Minibinder variants against the response regulator MtrA

The target was MtrA, an OmpR-family two-component response regulator from Actinoplanes.

Target sequence: MNQNLVVIAEDDREVRDVLSFAVESAGHRAIGVRDGRTALRVLLVARPVALITDVLKPDMNGLELCRLARDSGDGRTAILMVSANAHQHDMRAGLRAGADRYLTKPVISQQLVAEMRDVITARGTVAAITAPNGAAGIGDNPRGLEGAPSAG

Starting binder: PPGTQKERFLRIAARFAKKLAKTPEGKAEYEAIRAEILAGESDVPDPDIVNRMLNFLFRLISKAKQ

Predicted complex (target, then binder):
Amino acid sequence: MNQNLVVIAEDDREVRDVLSFAVESAGHRAIGVRDGRTALRVLLVARPVALITDVLKPDMNGLELCRLARDSGDGRTAILMVSANAHQHDMRAGLRAGADRYLTKPVISQQLVAEMRDVITARGTVAAITAPNGAAGIGDNPRGLEGAPSAG
Amino acid sequence: PPGTQKERFLRIAARFAKKLAKTPEGKAEYEAIRAEILAGESDVPDPDIVNRMLNFLFRLISKAKQ
């Protein structure tokens, strides 16, 4: 897990640059990508703490990106969708596809960063609970009455 | 090497201006944003400036795609 890297999937260069600035001003590192396939590759290789994605171009829409990220990744990356579409059906579809937050335009950058950080924290806590190396008992935990042996 | 945060944001704003200067509304918004950045006390621009720029961009892109 790259503890400070945020991926921004946005087709428009200027939007990518402003979002990157907002994320970097909050103390994170930003990588901007313009399409969903590239975003997915970066998610799998670099394992960023968060993905911020808009509705992407015909190569891969944001719902498909969320599903693939959840199916292919380790489940630790925070996913925030940003969309012009405020219909409840579309918001529910985004969350069902695996997004942690669905934010509608117009966007308040401080809210976006705060929501992102909240999700990063929540997923970091869950990841620590569900995959604790060294949290499992070592040889001095009694595991019932096996006492002896060989299973040990 | 990277410059100050103000300088980095001014470079983004300059690129933004080229996209916006095609309309009187966009030109006026750019001039207001630039003036506020230049007058600012802090090396980091006010988040309200960032929000104004971001959401103006979103509106322009939405209209261009219609």

All structures and binding outcomes described here were predicted by computer rather than measured.

1. R15→L in binder helix 1, with D48→A and F58→V in helix 3, scored far below the starting design, the initial reference. R15 had formed a salt bridge with target D17, D48 had grazed target Q110, and F58 had rested against target V15, K105 and V107. The variant could not be placed reliably, so lost charge pairing and reduced hydrophobic bulk were only inferred causes.

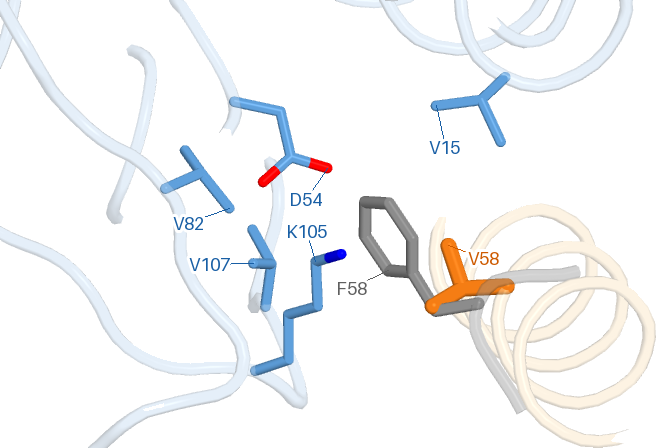
F58→V overlaid on the reference pose near target V15, K105 and V107, with the old side chain gray, the new one orange and target residues blue. In every panel, a dashed line is a polar contact in that particular model; the text goes by what most predictions agree on, which may be fewer bonds.

2. The helix 3 mutations I61→M and K65→Q also scored far below the reference. I61 had touched target D12, whereas K65 had no consistent partner. Flexible methionine may have fitted less well than branched isoleucine, but no dependable complex emerged to show this.

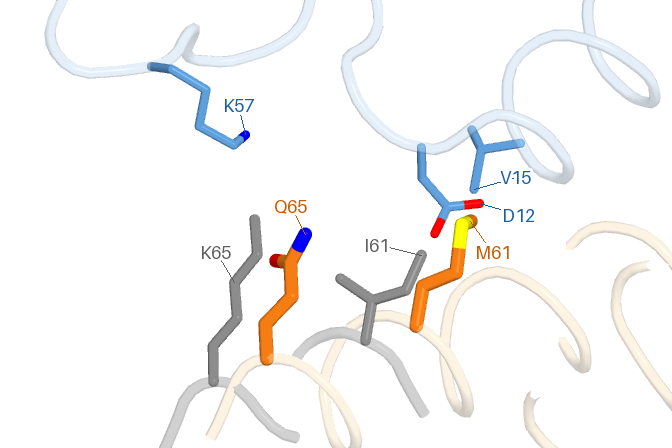
I61→M and K65→Q overlaid on the reference pose near target D12, V15 and K57.

3. With F9→S and K19→M in helix 1, the binder scored far below the reference. F9 had lain against target F21, and K19 had formed salt bridges with target D12 and E14. Serine offered little nonpolar surface and methionine no charge, so either could have left the binding mode unresolved.

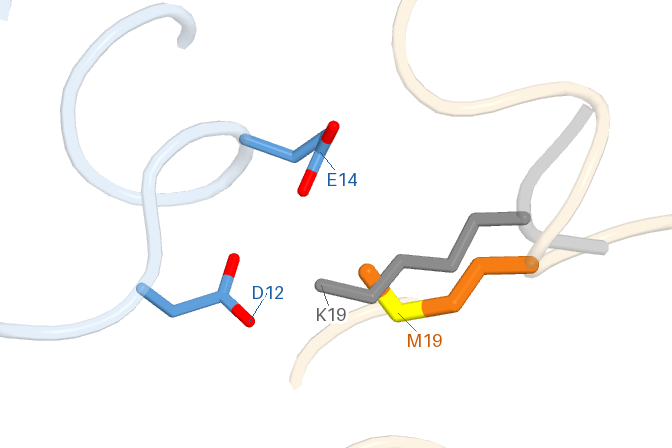
K19→M overlaid on the reference pose beside target D12 and E14.

4. Pairing N51→L with K65→Q in helix 3 gave a score far below the reference. N51 had hydrogen-bonded to target S109 and Q110, including the S109 backbone. The new contacts were uncertain, but a leucine side chain cannot make such bonds. K65→Q, shared with trial 2, could also have contributed.

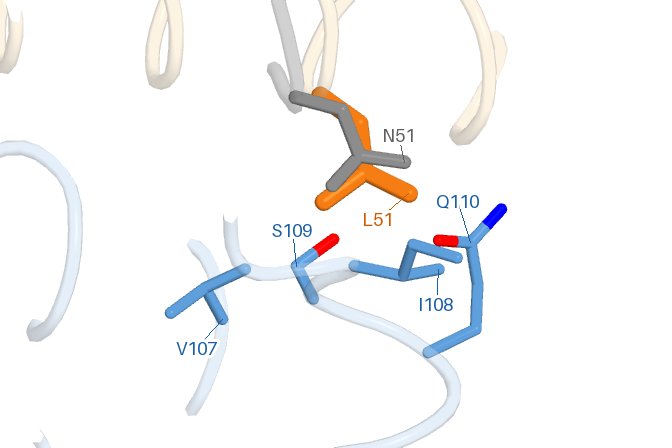
N51→L overlaid on the reference pose beside target I108, S109 and Q110.

5. R15→K in helix 1, with P47→E and N51→L in helix 3, scored far below the reference. Lysine preserved the charge that had paired with target D17, while glutamate replaced a proline lying against target Q110. No reliable placement was found, and the loss of the hydrogen bonds from binder N51 was again a plausible cause.

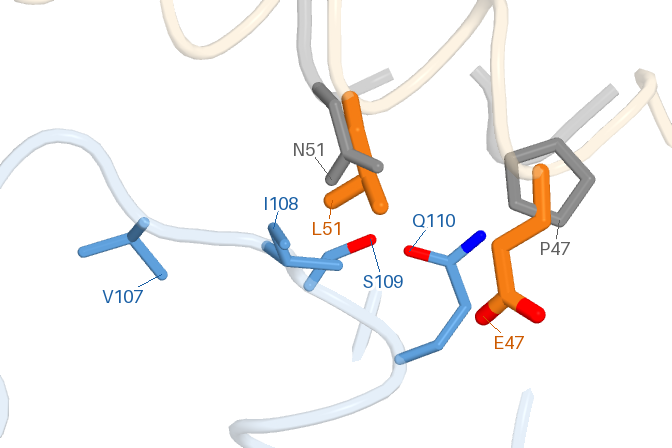
N51→L and P47→E overlaid on the reference pose along target V107 to Q110.

6. A variant carrying F9→A, R15→L and F58→D scored far below the reference. It lacked the rings that had met target F21 and V107, along with the charge facing target D17. Its position remained uncertain, but aspartate would be expected to suit the valine-lined site of binder F58 poorly, because burying a charge is costly.

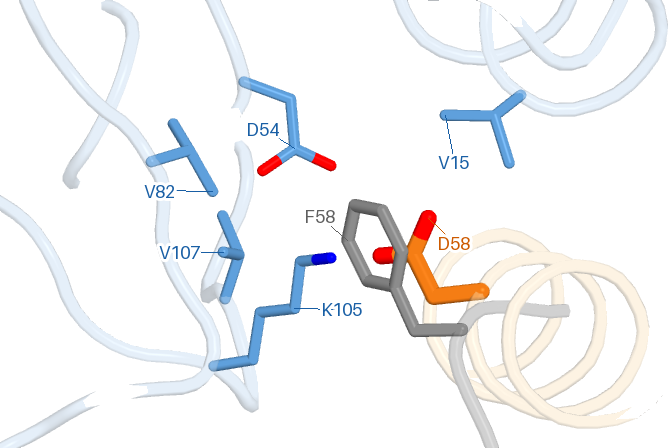
F58→D overlaid on the reference pose among target V15, D54, K105 and V107.

7. I12→V in helix 1, with N55→I and L57→A in helix 3, likewise scored far below the reference. I12 had contacted target D17 and F21, L57 had met target E14 and V15, and N55 had hydrogen-bonded to the backbone of target V107. Shortening two nonpolar side chains while removing an amide may explain why no convincing complex was predicted.

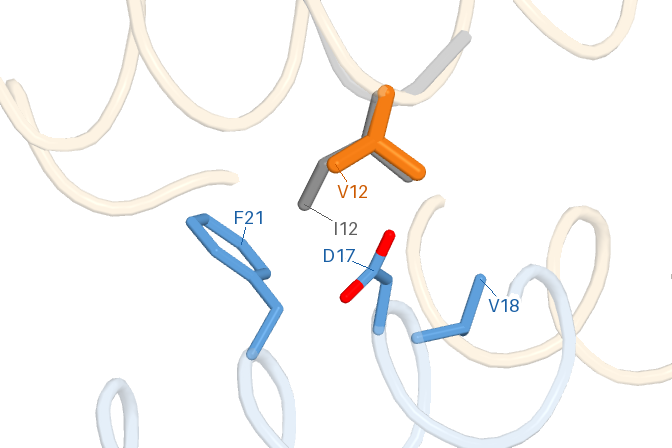
I12→V beside target D17, V18 and F21.

8. Q5→A and K19→V in helix 1, plus the loop mutation V44→S, scored below the reference. Q5 and V44 had only brushed the target around S25. Losing the salt bridges of binder K19 therefore seemed the likeliest cost, although the variant's own contacts could not be established.

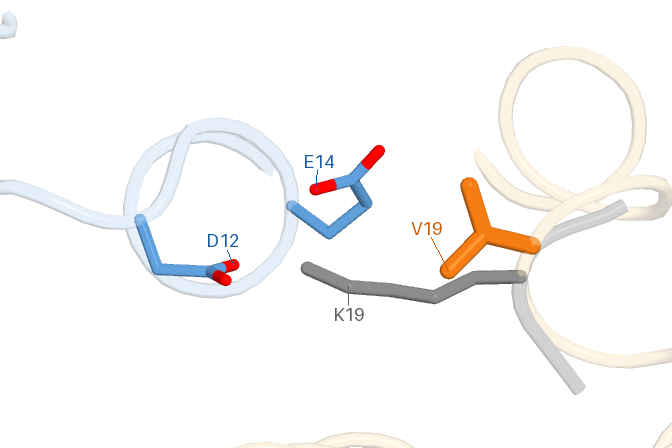
K19→V beside target D12 and E14.

9. F9→L in helix 1 and V50→M in helix 3 scored far above the reference and were carried forward. Both positions stayed against target F21, and the longer methionine also reached target S25. The binder shifted, so that its Q5 hydrogen-bonded to target S25 and its F16 met target E14 and V18. Binder R15 lost its packing against target R13 and E14, and binder K19 its salt bridge to target D12. A better fit around F21 may have outweighed these losses, though neither mutation was tested alone.

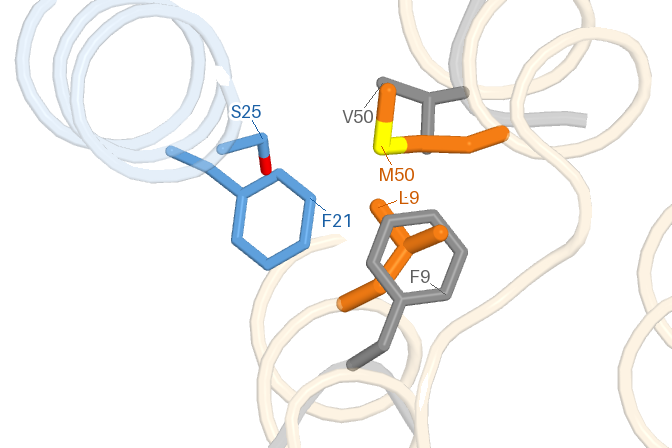
V50→M and F9→L near target F21 and S25, with the old binder overlaid on the new pose.

10. R8→K and K19→E in helix 1, with F58→W, scored far below the new reference. R8 had paired with target E24 and K19 with target E14, while F58 had sat against target V18, L19, V107 and S109. Glutamate probably repelled E14, and tryptophan may have been too large, but there was no trustworthy structure to confirm either.

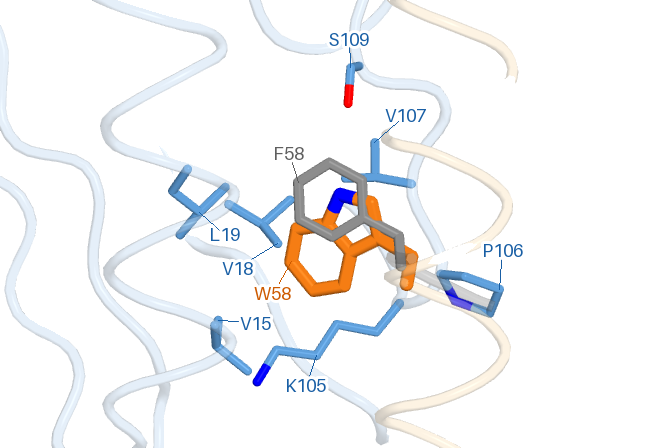
F58→W among target V18, L19, V107 and S109.

11. The combination of R8→Y and F58→I scored below the reference. Tyrosine kept contact with target F21 but lost the salt bridge to target E24. Isoleucine touched target V18, P106 and V107 without reaching L19 or S109, suggesting a less complete fit. Binder N55 gained a hydrogen bond to target S109, while binder R59 left target P106.

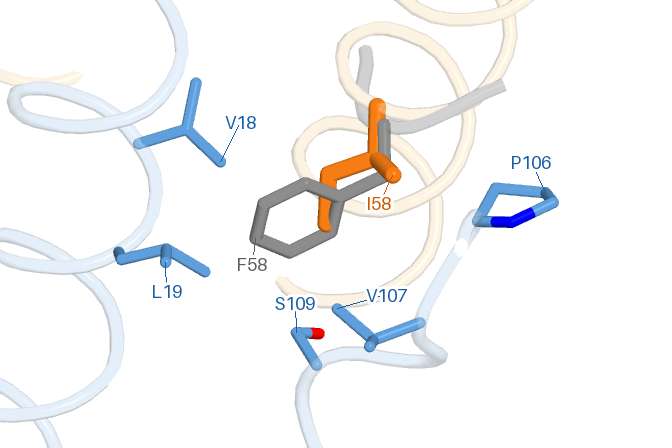
F58→I among target V18, L19, P106 and V107.

12. R8→N, with S62→Y in helix 3, scored about level with the reference and was not retained. Asparagine only grazed target F21 and gave up the salt bridge to target E24, and binder I12 lost contact with target D17. Tyrosine kept serine's contact with target P106 and added K105. These changes may have cancelled, or each may have mattered little.

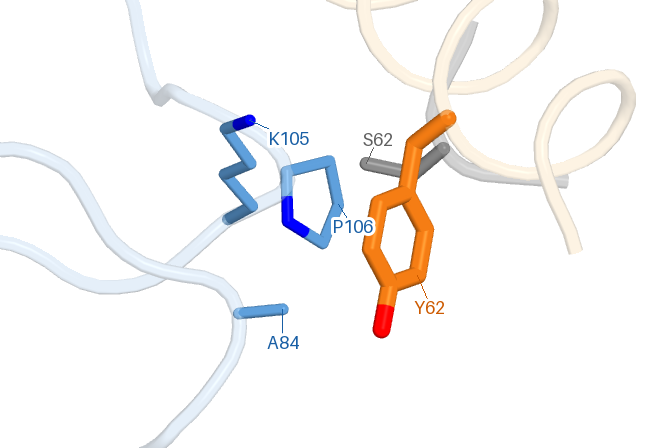
S62→Y near target A84, K105 and P106.

13. With F58→L, R59→L and S62→E in helix 3, the binder scored above the reference and replaced it. L58 lost target S109 but held V18, V107 and, unlike isoleucine, L19. L59 stayed against target P106, E62 reached target K105 as well as P106, and binder N55 gained a hydrogen bond to target S109. Less positive charge near K105 may have helped, although E62 formed no salt bridge.

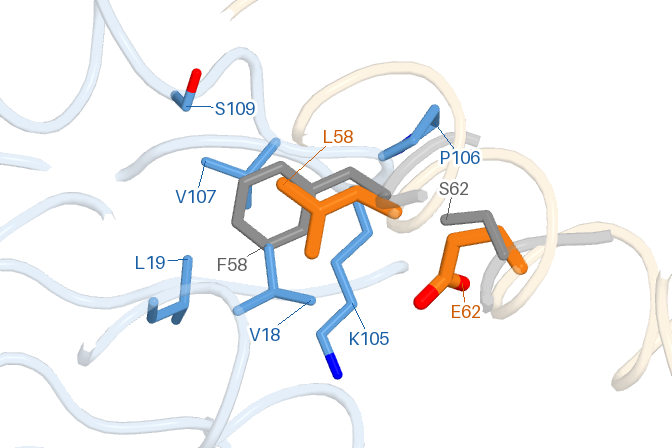
F58→L and S62→E near target V18, L19, K105, P106 and V107.

14. I12→L and F16→I in helix 1, with the reversion L58→F, scored above the reference, and all three were kept. L12 added target V18 to its contacts with D17 and F21, while I16 retained target E14 but left V18. F58 regained target S109 as binder N55 lost its added hydrogen bond there, and binder R15 gained a salt bridge to target E14. Repacking around V18 may have helped, but the credit could not be divided.

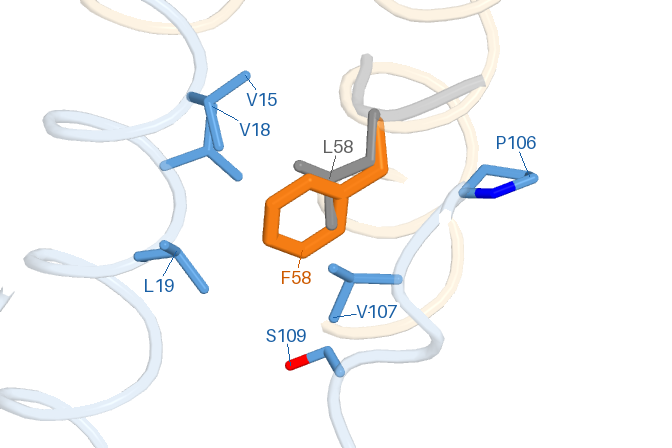
L58→F among target V18, L19, V107 and S109.

15. Together, N55→T and F58→V scored far below the reference. Threonine still touched target I108 but lacked asparagine's hydrogen bonds to target Q110 and the S109 backbone. Valine merely skimmed the patch that phenylalanine had covered, and binder N51 lost its bond to target S109. Both replacements appeared too short, and new contacts from binder L59 and K65 to target P106 and D12, respectively, did not compensate.

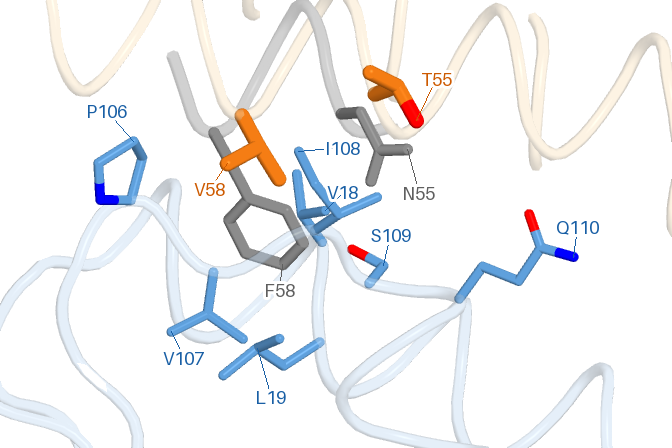
F58→V and N55→T near target V18, L19 and P106 to Q110.

16. Q5→H and L9→S in helix 1, with L57→D in helix 3, scored far below the reference. Q5 and L9 had contacted target F21, Q5 had hydrogen-bonded to target S25, and L57 had covered target V18. The variant could not be positioned with certainty, plausibly because serine and aspartate were poor partners for these nonpolar surfaces.

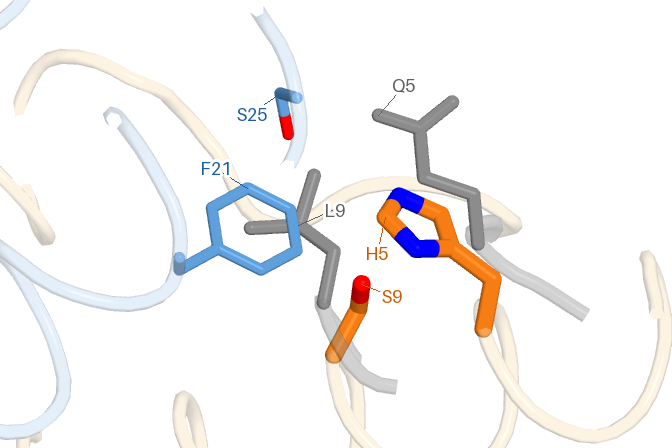
Q5→H and L9→S beside target F21 and S25.

The best design was that of trial 14, which scored far above the start and had a confidently predicted interface. It carried F9→L, I12→L, F16→I, V50→M, R59→L and S62→E.

Final binder: PPGTQKERLLRLAARIAKKLAKTPEGKAEYEAIRAEILAGESDVPDPDIMNRMLNFLFLLIEKAKQ

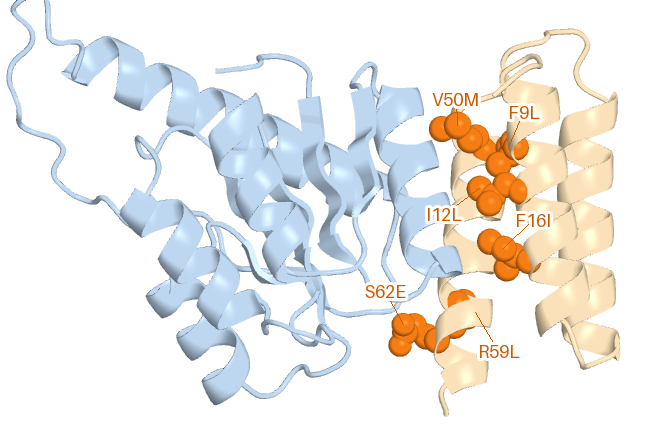
The final complex, with the target pale blue, the binder pale orange and side chains that differ from the start as orange spheres.

The predictions favored a nonpolar core, with binder L9, L12, M50 and L54 around target F21, and binder L57 and F58 over target V18. Position 58 did best with phenylalanine or leucine, both of which reached target L19 and V107. At the edges, they favored binder amides at 5, 51 and 55 for hydrogen bonds to target S25, S109 and Q110, and positive charges at 15, 19 and 65 facing target D12, E14 and D17. Since mutations always came in groups, the features to avoid remained inferences: small or polar residues at binder positions 9, 57 and 58, loss of asparagine at 51 or 55, and a neutral or acidic residue at 19.